Designing a minibinder against secretion protein HlyD

The binder covers a patch of β-strands and neighbouring loops on the bacterial secretion protein HlyD, where methionines and other nonpolar side chains lie among threonines and charged residues.

Target sequence: MNYKTLTLTLLLGLATHTNLQAEEMMHHEGHDMSQTGEMSEQAAMVMTKGVITRLDEGSGKVGIKHEAIENLKMPAMTMVFRVADPALLQDLKVGDAVRFHAENPAGKLTVTAIQPQ

Starting binder, a helical protein of 94 residues: SFEEMMLVERIVRRFERLFDRLLREGEEGKAEERLRRFFEREIPKLPTKEAKIALNKKAQRVARRLARKYGVDEEELLDVLNKAFEVVWWKLVQ

In silico complex, binder last:
């Protein structure tokens, strides 16, 4: 499973029920922790909407015209981010509408999750 | 800091004069390249990322005002500005 599939699952803020991978609700012990962890991470990461303006998997950079990024107190603008894992960009292209999470570790703006809307 | 924001304000005023002239003289087709050269020169003078972001935000407000002044499509003008800024910022991100 590539990162884009996983990222799409994480974006399921709107399609949470569709990603009812909670279909595994039934579940078993070990179980819930894996799903709970993923669900908790998704709930804690409020995704930001944007449109990809430039990208380069090789250098691990992406340009995004984005809405305000609440966790960074960054207003809507077009900005360039590093990506935590270049594989996150593998199936994306310029012009794609996306939802992403960004952080600023050590002052380096970094996309940690990104997926098509 | 106060000093950084004063520098940002001076750069924004120079940006406004440049962009206003380009629109007044009908040189919209050269705007992206001229703005790119402007930002290549001015952005490195700002010491912090916050000041660079502040410059971009203030420049967008100026561009919206100029679009209204000259009857130019606001979104198209902002796209030109954003493209020029992004090209320069791309080079700065390592």
């Amino acid at each position: 499973m590539n990162y884009k599939t996983l990222t799409l699952t994480l974006l399921l803020g709107l399609a949470t029920h569709t990603n009812l991978q909670a279909e595994e609700m039934m579940h078993h012990e070990g179980h819930d922790m894996s799903q709970t962890g993923e669900m908790s991470e998704q709930a804690a990461m409020v995704m930001t909407k944007g449109v990809i303006t430039r990208l380069d998997e090789g250098s691990g950079k992406v340009g995004i015209k984005h809405e305000a990024i609440e966790n960074l107190k960054m207003p809507a603008m077009t900005m360039v981010f590093r990506v935590a894992d270049p594989a996150l960009l593998q199936d994306l292209k310029v012009g794609d509408a996306v939802r992403f999470h960004a952080e600023n570790p050590a002052g380096k703006l970094t996309v940690t999750a990104i997926q098509p809307q | 800091s106060f000093e950084e924001m004063m520098l940002v304000e001076r750069i924004v005023r120079r940006f406004e004069r440049l962009f206003d002239r380009l629109l007044r003289e009908g040189e919209e087709g050269k705007a992206e390249e001229r703005l790119r050269r402007f930002f290549e020169r001015e952005i490195p003078k700002l010491p912090t990322k916050e000041a660079k972001i502040a410059l971009n935000k203030k420049a967008q407000r100026v561009a919206r005002r100029l679009a209204r002044k000259y009857g130019v499509d606001e979104e198209e003008l902002l796209d030109v500005l954003n493209k020029a800024f992004e090209v320069v910022w791309w080079k700065l991100v390592q």

All structures and binding outcomes here come from computation, not measurement. Each round edits the best design so far, and edits carry forward only where stated.

1. Does binding survive N56Y and F85Y intact? No, it is predicted to weaken sharply. Binder N56, in helix 3, rests against target M77, while F85, in helix 4, grazes target T78 and M79. With both tyrosines, the binder cannot be placed reliably. Crowding is possible, but this round cannot separate the edits.

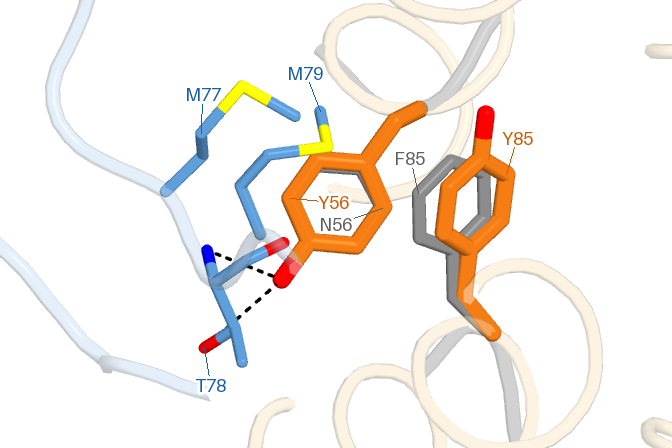
N56Y and F85Y beside target M77, T78 and M79, with old side chains gray, new ones orange and target residues blue. Here and below, any dashes link polar atoms that lie close in one sampled model; the discussion ignores those that don't recur across predictions.

2. True or false: would K49I favor binding? True, and the predicted gain is large. The helix 3 lysine hydrogen-bonds to the backbone of target G107 and touches L109. Isoleucine keeps only the leucine contact, which probably suits a nonpolar partner. Binder Q60 and W89 also gain hydrogen bonds to the target backbone at A76 and V80, respectively. K49I carries forward.

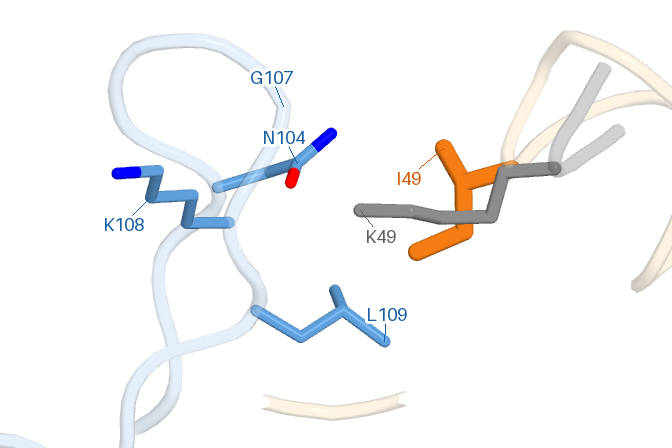
K49I with target N104, G107, K108 and L109.

3. How does V93W alter the interaction? The modelled interaction is diminished. Valine, in the binder's terminal loop, nestles against target K61, V80 and R82, and its backbone hydrogen-bonds to K61. Tryptophan reaches target F81 and L109 but gives up that bond and the V80 contact, suggesting it is too bulky to sit the same way. Binder W89 also loses its bond to V80.

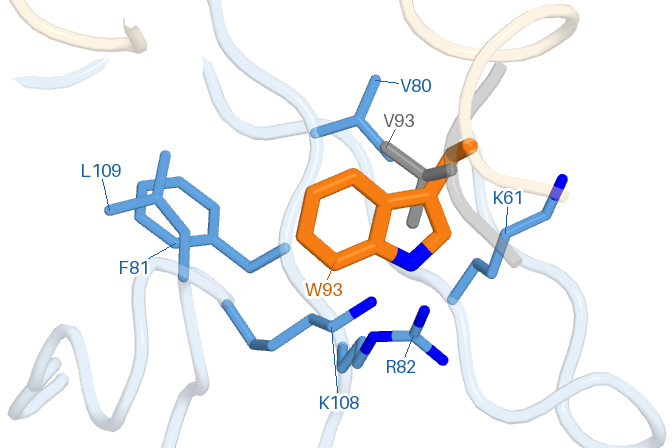
V93W among target K61, V80, F81, R82 and L109.

4. What is the net effect of F85R on binding? Essentially none is predicted. Phenylalanine lies against target M79, whereas arginine only brushes target M77. The binder shifts and its W89 loses the hydrogen bond to target V80, so neither that bond nor the ring at 85 seems essential.

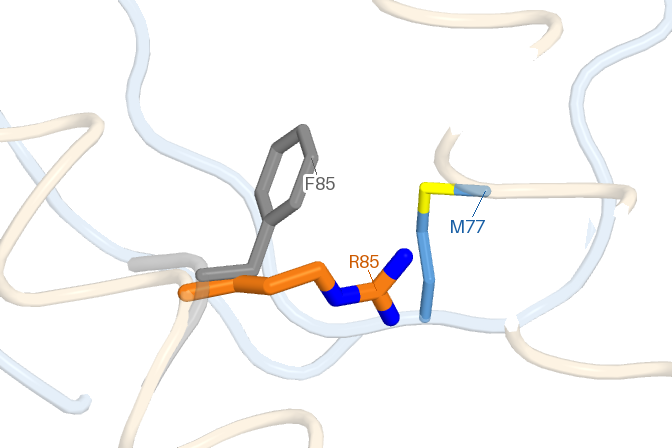
F85R near target M77, with the old binder laid onto the new pose.

5. Is I53A an upgrade? No, a predicted downgrade. This helix 3 isoleucine contacts target M74. Alanine meets target M77 instead, and binder Q60 loses its bond to target A76. A lone methyl group probably fills too little space among these methionines.

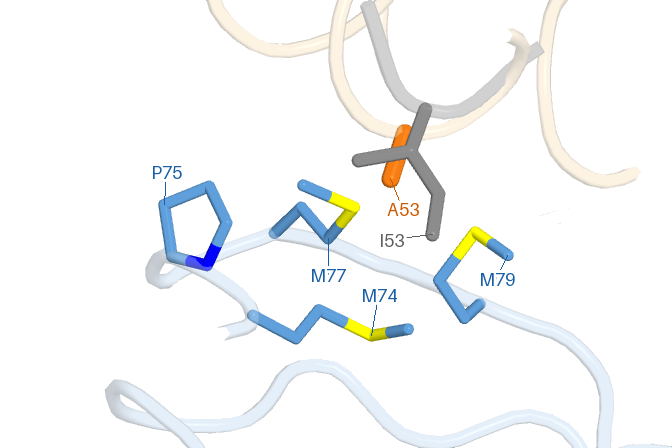
I53A with target M74, P75, M77 and M79.

6. Does binding survive W90Q intact? No, it is expected to weaken greatly. The helix 4 tryptophan spreads across target R54, L55, D56, K61, V62 and V80, and its backbone hydrogen-bonds to K61. The glutamine variant has no dependable placement, plausibly because a slim polar side chain cannot replace that broad ring.

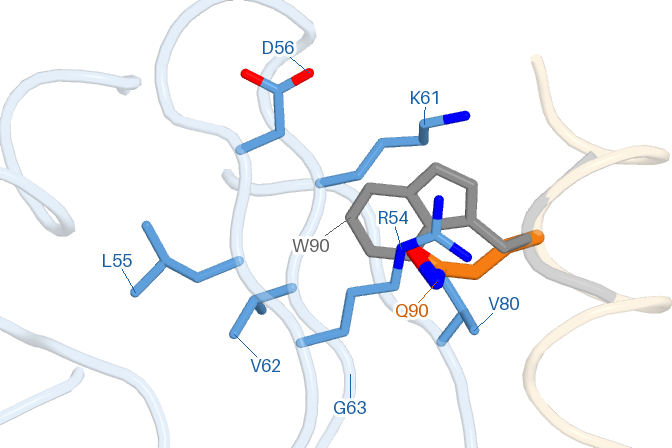
W90Q laid onto the earlier design's pose, near target R54, L55, D56, K61, V62 and V80.

7. True or false: would W90H favor binding? False; it is predicted to disfavor binding strongly. Histidine keeps an aromatic ring where tryptophan covers the strands around target R54 and K61, yet no trustworthy arrangement emerges. Tryptophan's size and nonpolar surface appear to matter beyond aromaticity alone.

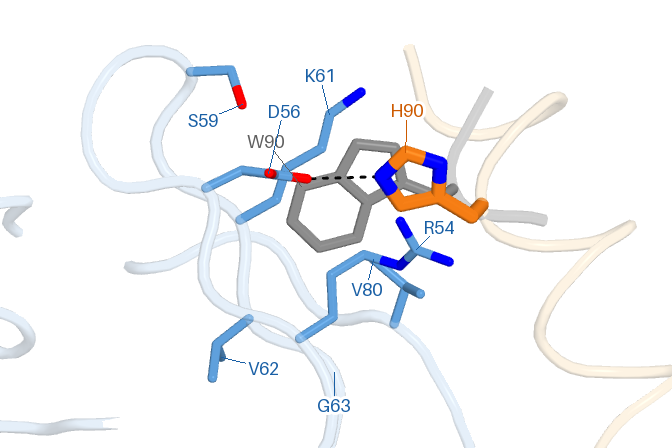
W90H with target R54, D56, S59, K61, V62 and V80.

8. How do I53V and V93S together alter the interaction? The computed interaction is greatly diminished. Binder residue 53 trades target M74 for P75 and M77. Serine at 93 hydrogen-bonds to target K61 but lacks valine's packing against K61, V80 and R82. The binder shifts, and its Q60 and W89 lose their bonds to target A76 and V80. Both edits remove nonpolar surface, so either could be responsible.

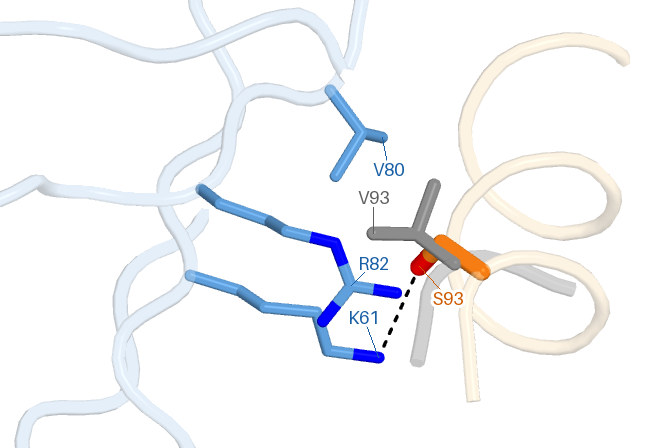
V93S with target K61, V80 and R82.

9. What is the net effect of E75Q? No net change in binding is predicted. This helix 4 glutamate forms a salt bridge with target K65 in the starting design, but hardly reaches it in the best design so far. Glutamine is similarly peripheral, so the charge seems dispensable. Binder F85 gains contact with target M77 without evident benefit.

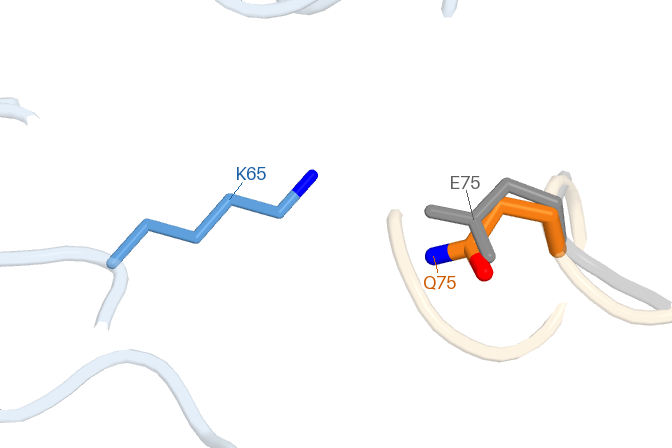
E75Q near target K65, with the old binder laid onto the new pose.

10. Is E50D with E86R an upgrade? No, a steep predicted downgrade, with no reliable bound position. Binder E50, in helix 3, only skims target N104, while E86, in helix 4, hydrogen-bonds to target T53 and leans on T78. A longer, oppositely charged arginine may disrupt that arrangement, though the pair alone cannot establish this.

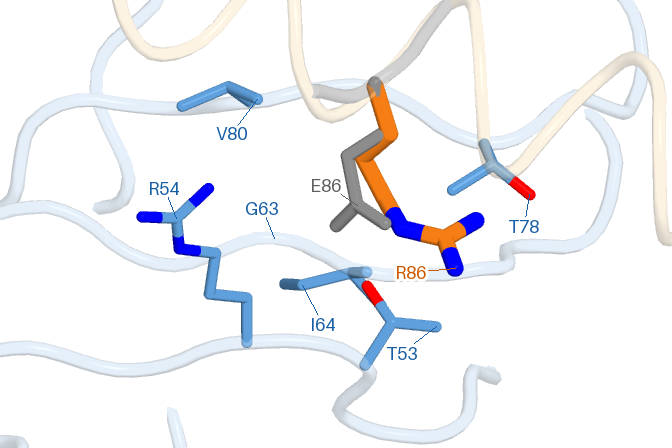
E86R laid onto the earlier design's pose, near target T53, R54 and T78.

11. Does binding survive I43V and N82G intact? Yes, and it is predicted to improve. Binder position 43, in helix 2, has no lasting target contact either way. In helix 4, glycine gives up most of asparagine's contact with target T78. Binder I53 gains target P75 and M79, while binder W89 gains M77 but loses its bond to V80. Removing a side chain may let the helices settle differently, but neither edit can be credited alone. Both carry forward.

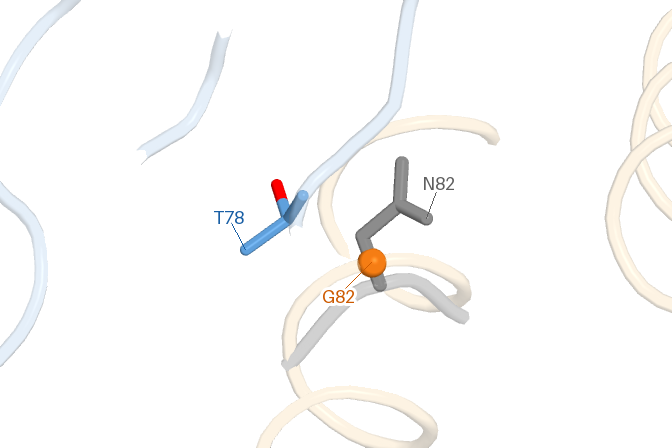
N82G beside target T78.

12. True or false: would W89M favor binding? True, according to the prediction. The helix 4 tryptophan touches target M77, M79 and V80 and hydrogen-bonds to the backbone of T78. Methionine keeps only M79 and V80. Binder I53 loses target P75 and M79, but binder I49 gains G107, F85 gains M79, and E50 hydrogen-bonds to N104. A flexible side chain may help its neighbours fit. W89M carries forward.

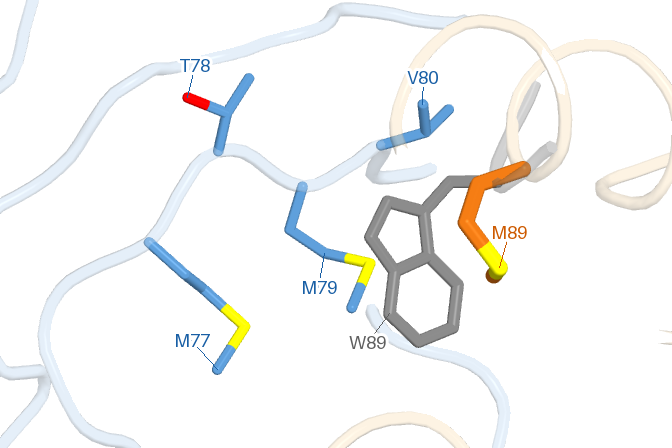
W89M with target M77, T78, M79 and V80.

13. How does E50D alone alter the interaction? It leaves the predicted interaction about the same. The shorter aspartate loses glutamate's hydrogen bond to target N104, which apparently contributes little. This points toward E86R as the problem in round 10, although the surrounding design differs.

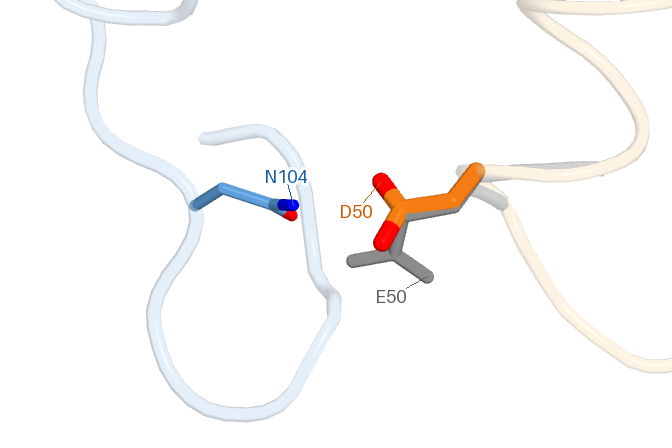
E50D near target N104, with the old binder laid onto the new pose.

14. What is the net effect of N56L with G82T? A large net loss in modelled binding. Leucine scarcely reaches target M77, where asparagine sits closely, and threonine loses even glycine's faint contact with target T78. Binder I53 gains M77, but binder I49, E50 and Q60 lose their respective links to target G107, N104 and A76. Either edit might disturb how helix 3 sits.

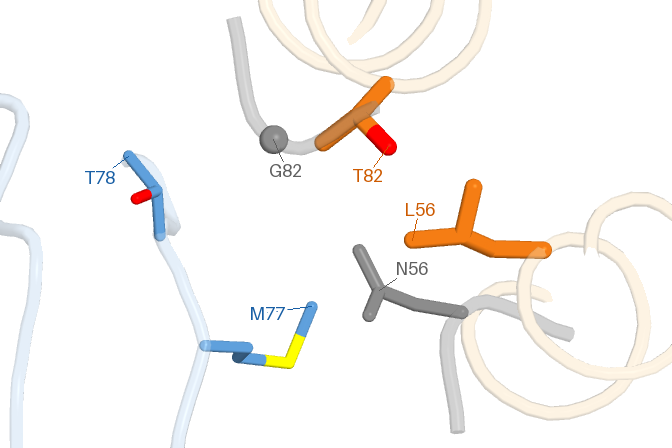
N56L and G82T with target M77 and T78.

15. Is I53L with F85Y an upgrade? No, more of a predicted sidegrade. Leucine keeps target M74 and adds M77, M79 and L109, while tyrosine retains phenylalanine's contact with M79. The contacts do not explain why the extra packing brings no gain. Tolerance of F85Y here casts suspicion on N56Y in round 1.

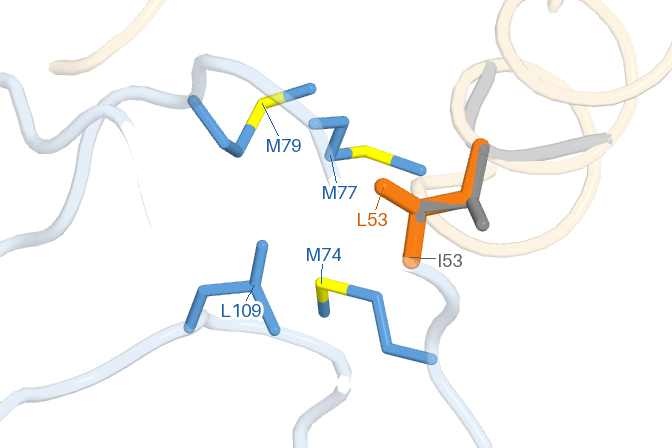
I53L near target M74, M77, M79 and L109, with the old binder laid onto the new pose.

16. Does binding survive E86D and M89F intact? No, it is predicted to weaken. Aspartate still engages target T53 and T78, and phenylalanine still meets M79 and V80. However, binder D79 loses its salt bridge to target K65, and binder F85 loses M79. These losses may outweigh new contacts from binder I53 to target M77 and from binder N56 to the T78 backbone. Neither edit is tested alone.

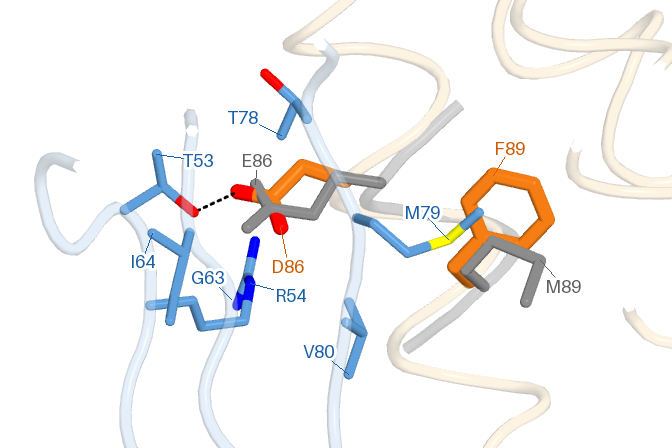
E86D and M89F with target T53, T78, M79 and V80.

17. True or false: would V87F favor binding? False; predicted binding is essentially unaffected. Neither side chain at this helix 4 position makes steady contact with the target, which probably explains why the added bulk matters little.

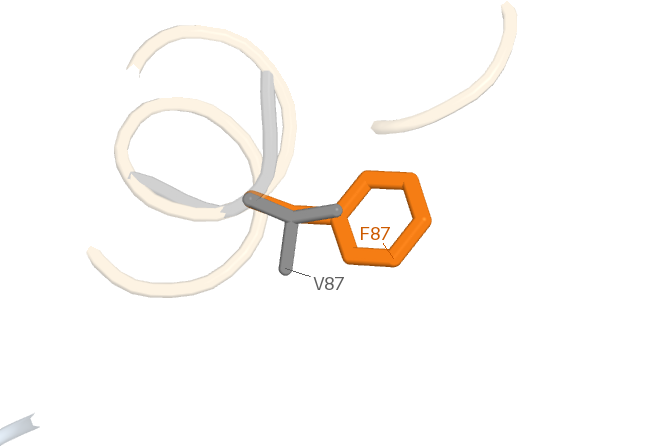
V87F with the old binder laid onto the new pose and no target residue close enough to draw.

The best design overall comes from round 12. It carries I43V, K49I, N82G and W89M, has a confidently modelled interface, and is predicted to bind far better than the start.

Final sequence: SFEEMMLVERIVRRFERLFDRLLREGEEGKAEERLRRFFEREVPKLPTIEAKIALNKKAQRVARRLARKYGVDEEELLDVLGKAFEVVMWKLVQ

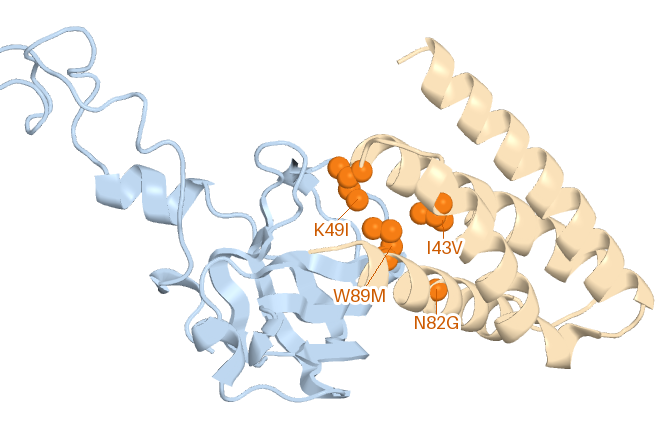
The final complex, with the target pale blue, the binder pale orange and side chains that differ from the start as orange spheres.

Against this target, the predictions favor a binder with tryptophan at 90 and a compact valine at 93, both lying against target K61 and V80. They also favor isoleucine at 49 against target L109, isoleucine or leucine at 53 beside target M74, and methionine at 89 against target M79 and V80. Polar support comes from binder Q60, D79 and E86, which meet target A76, K65 and T53, respectively. The preference for binder N56, G82 and E86 rests only on paired edits, while positions 50, 75, 85 and 87 tolerate the changes described. The predictions disfavor smaller polar residues at 90, tryptophan at 93, alanine at 53 and, less certainly, larger residues at 56 or a positive charge at 86.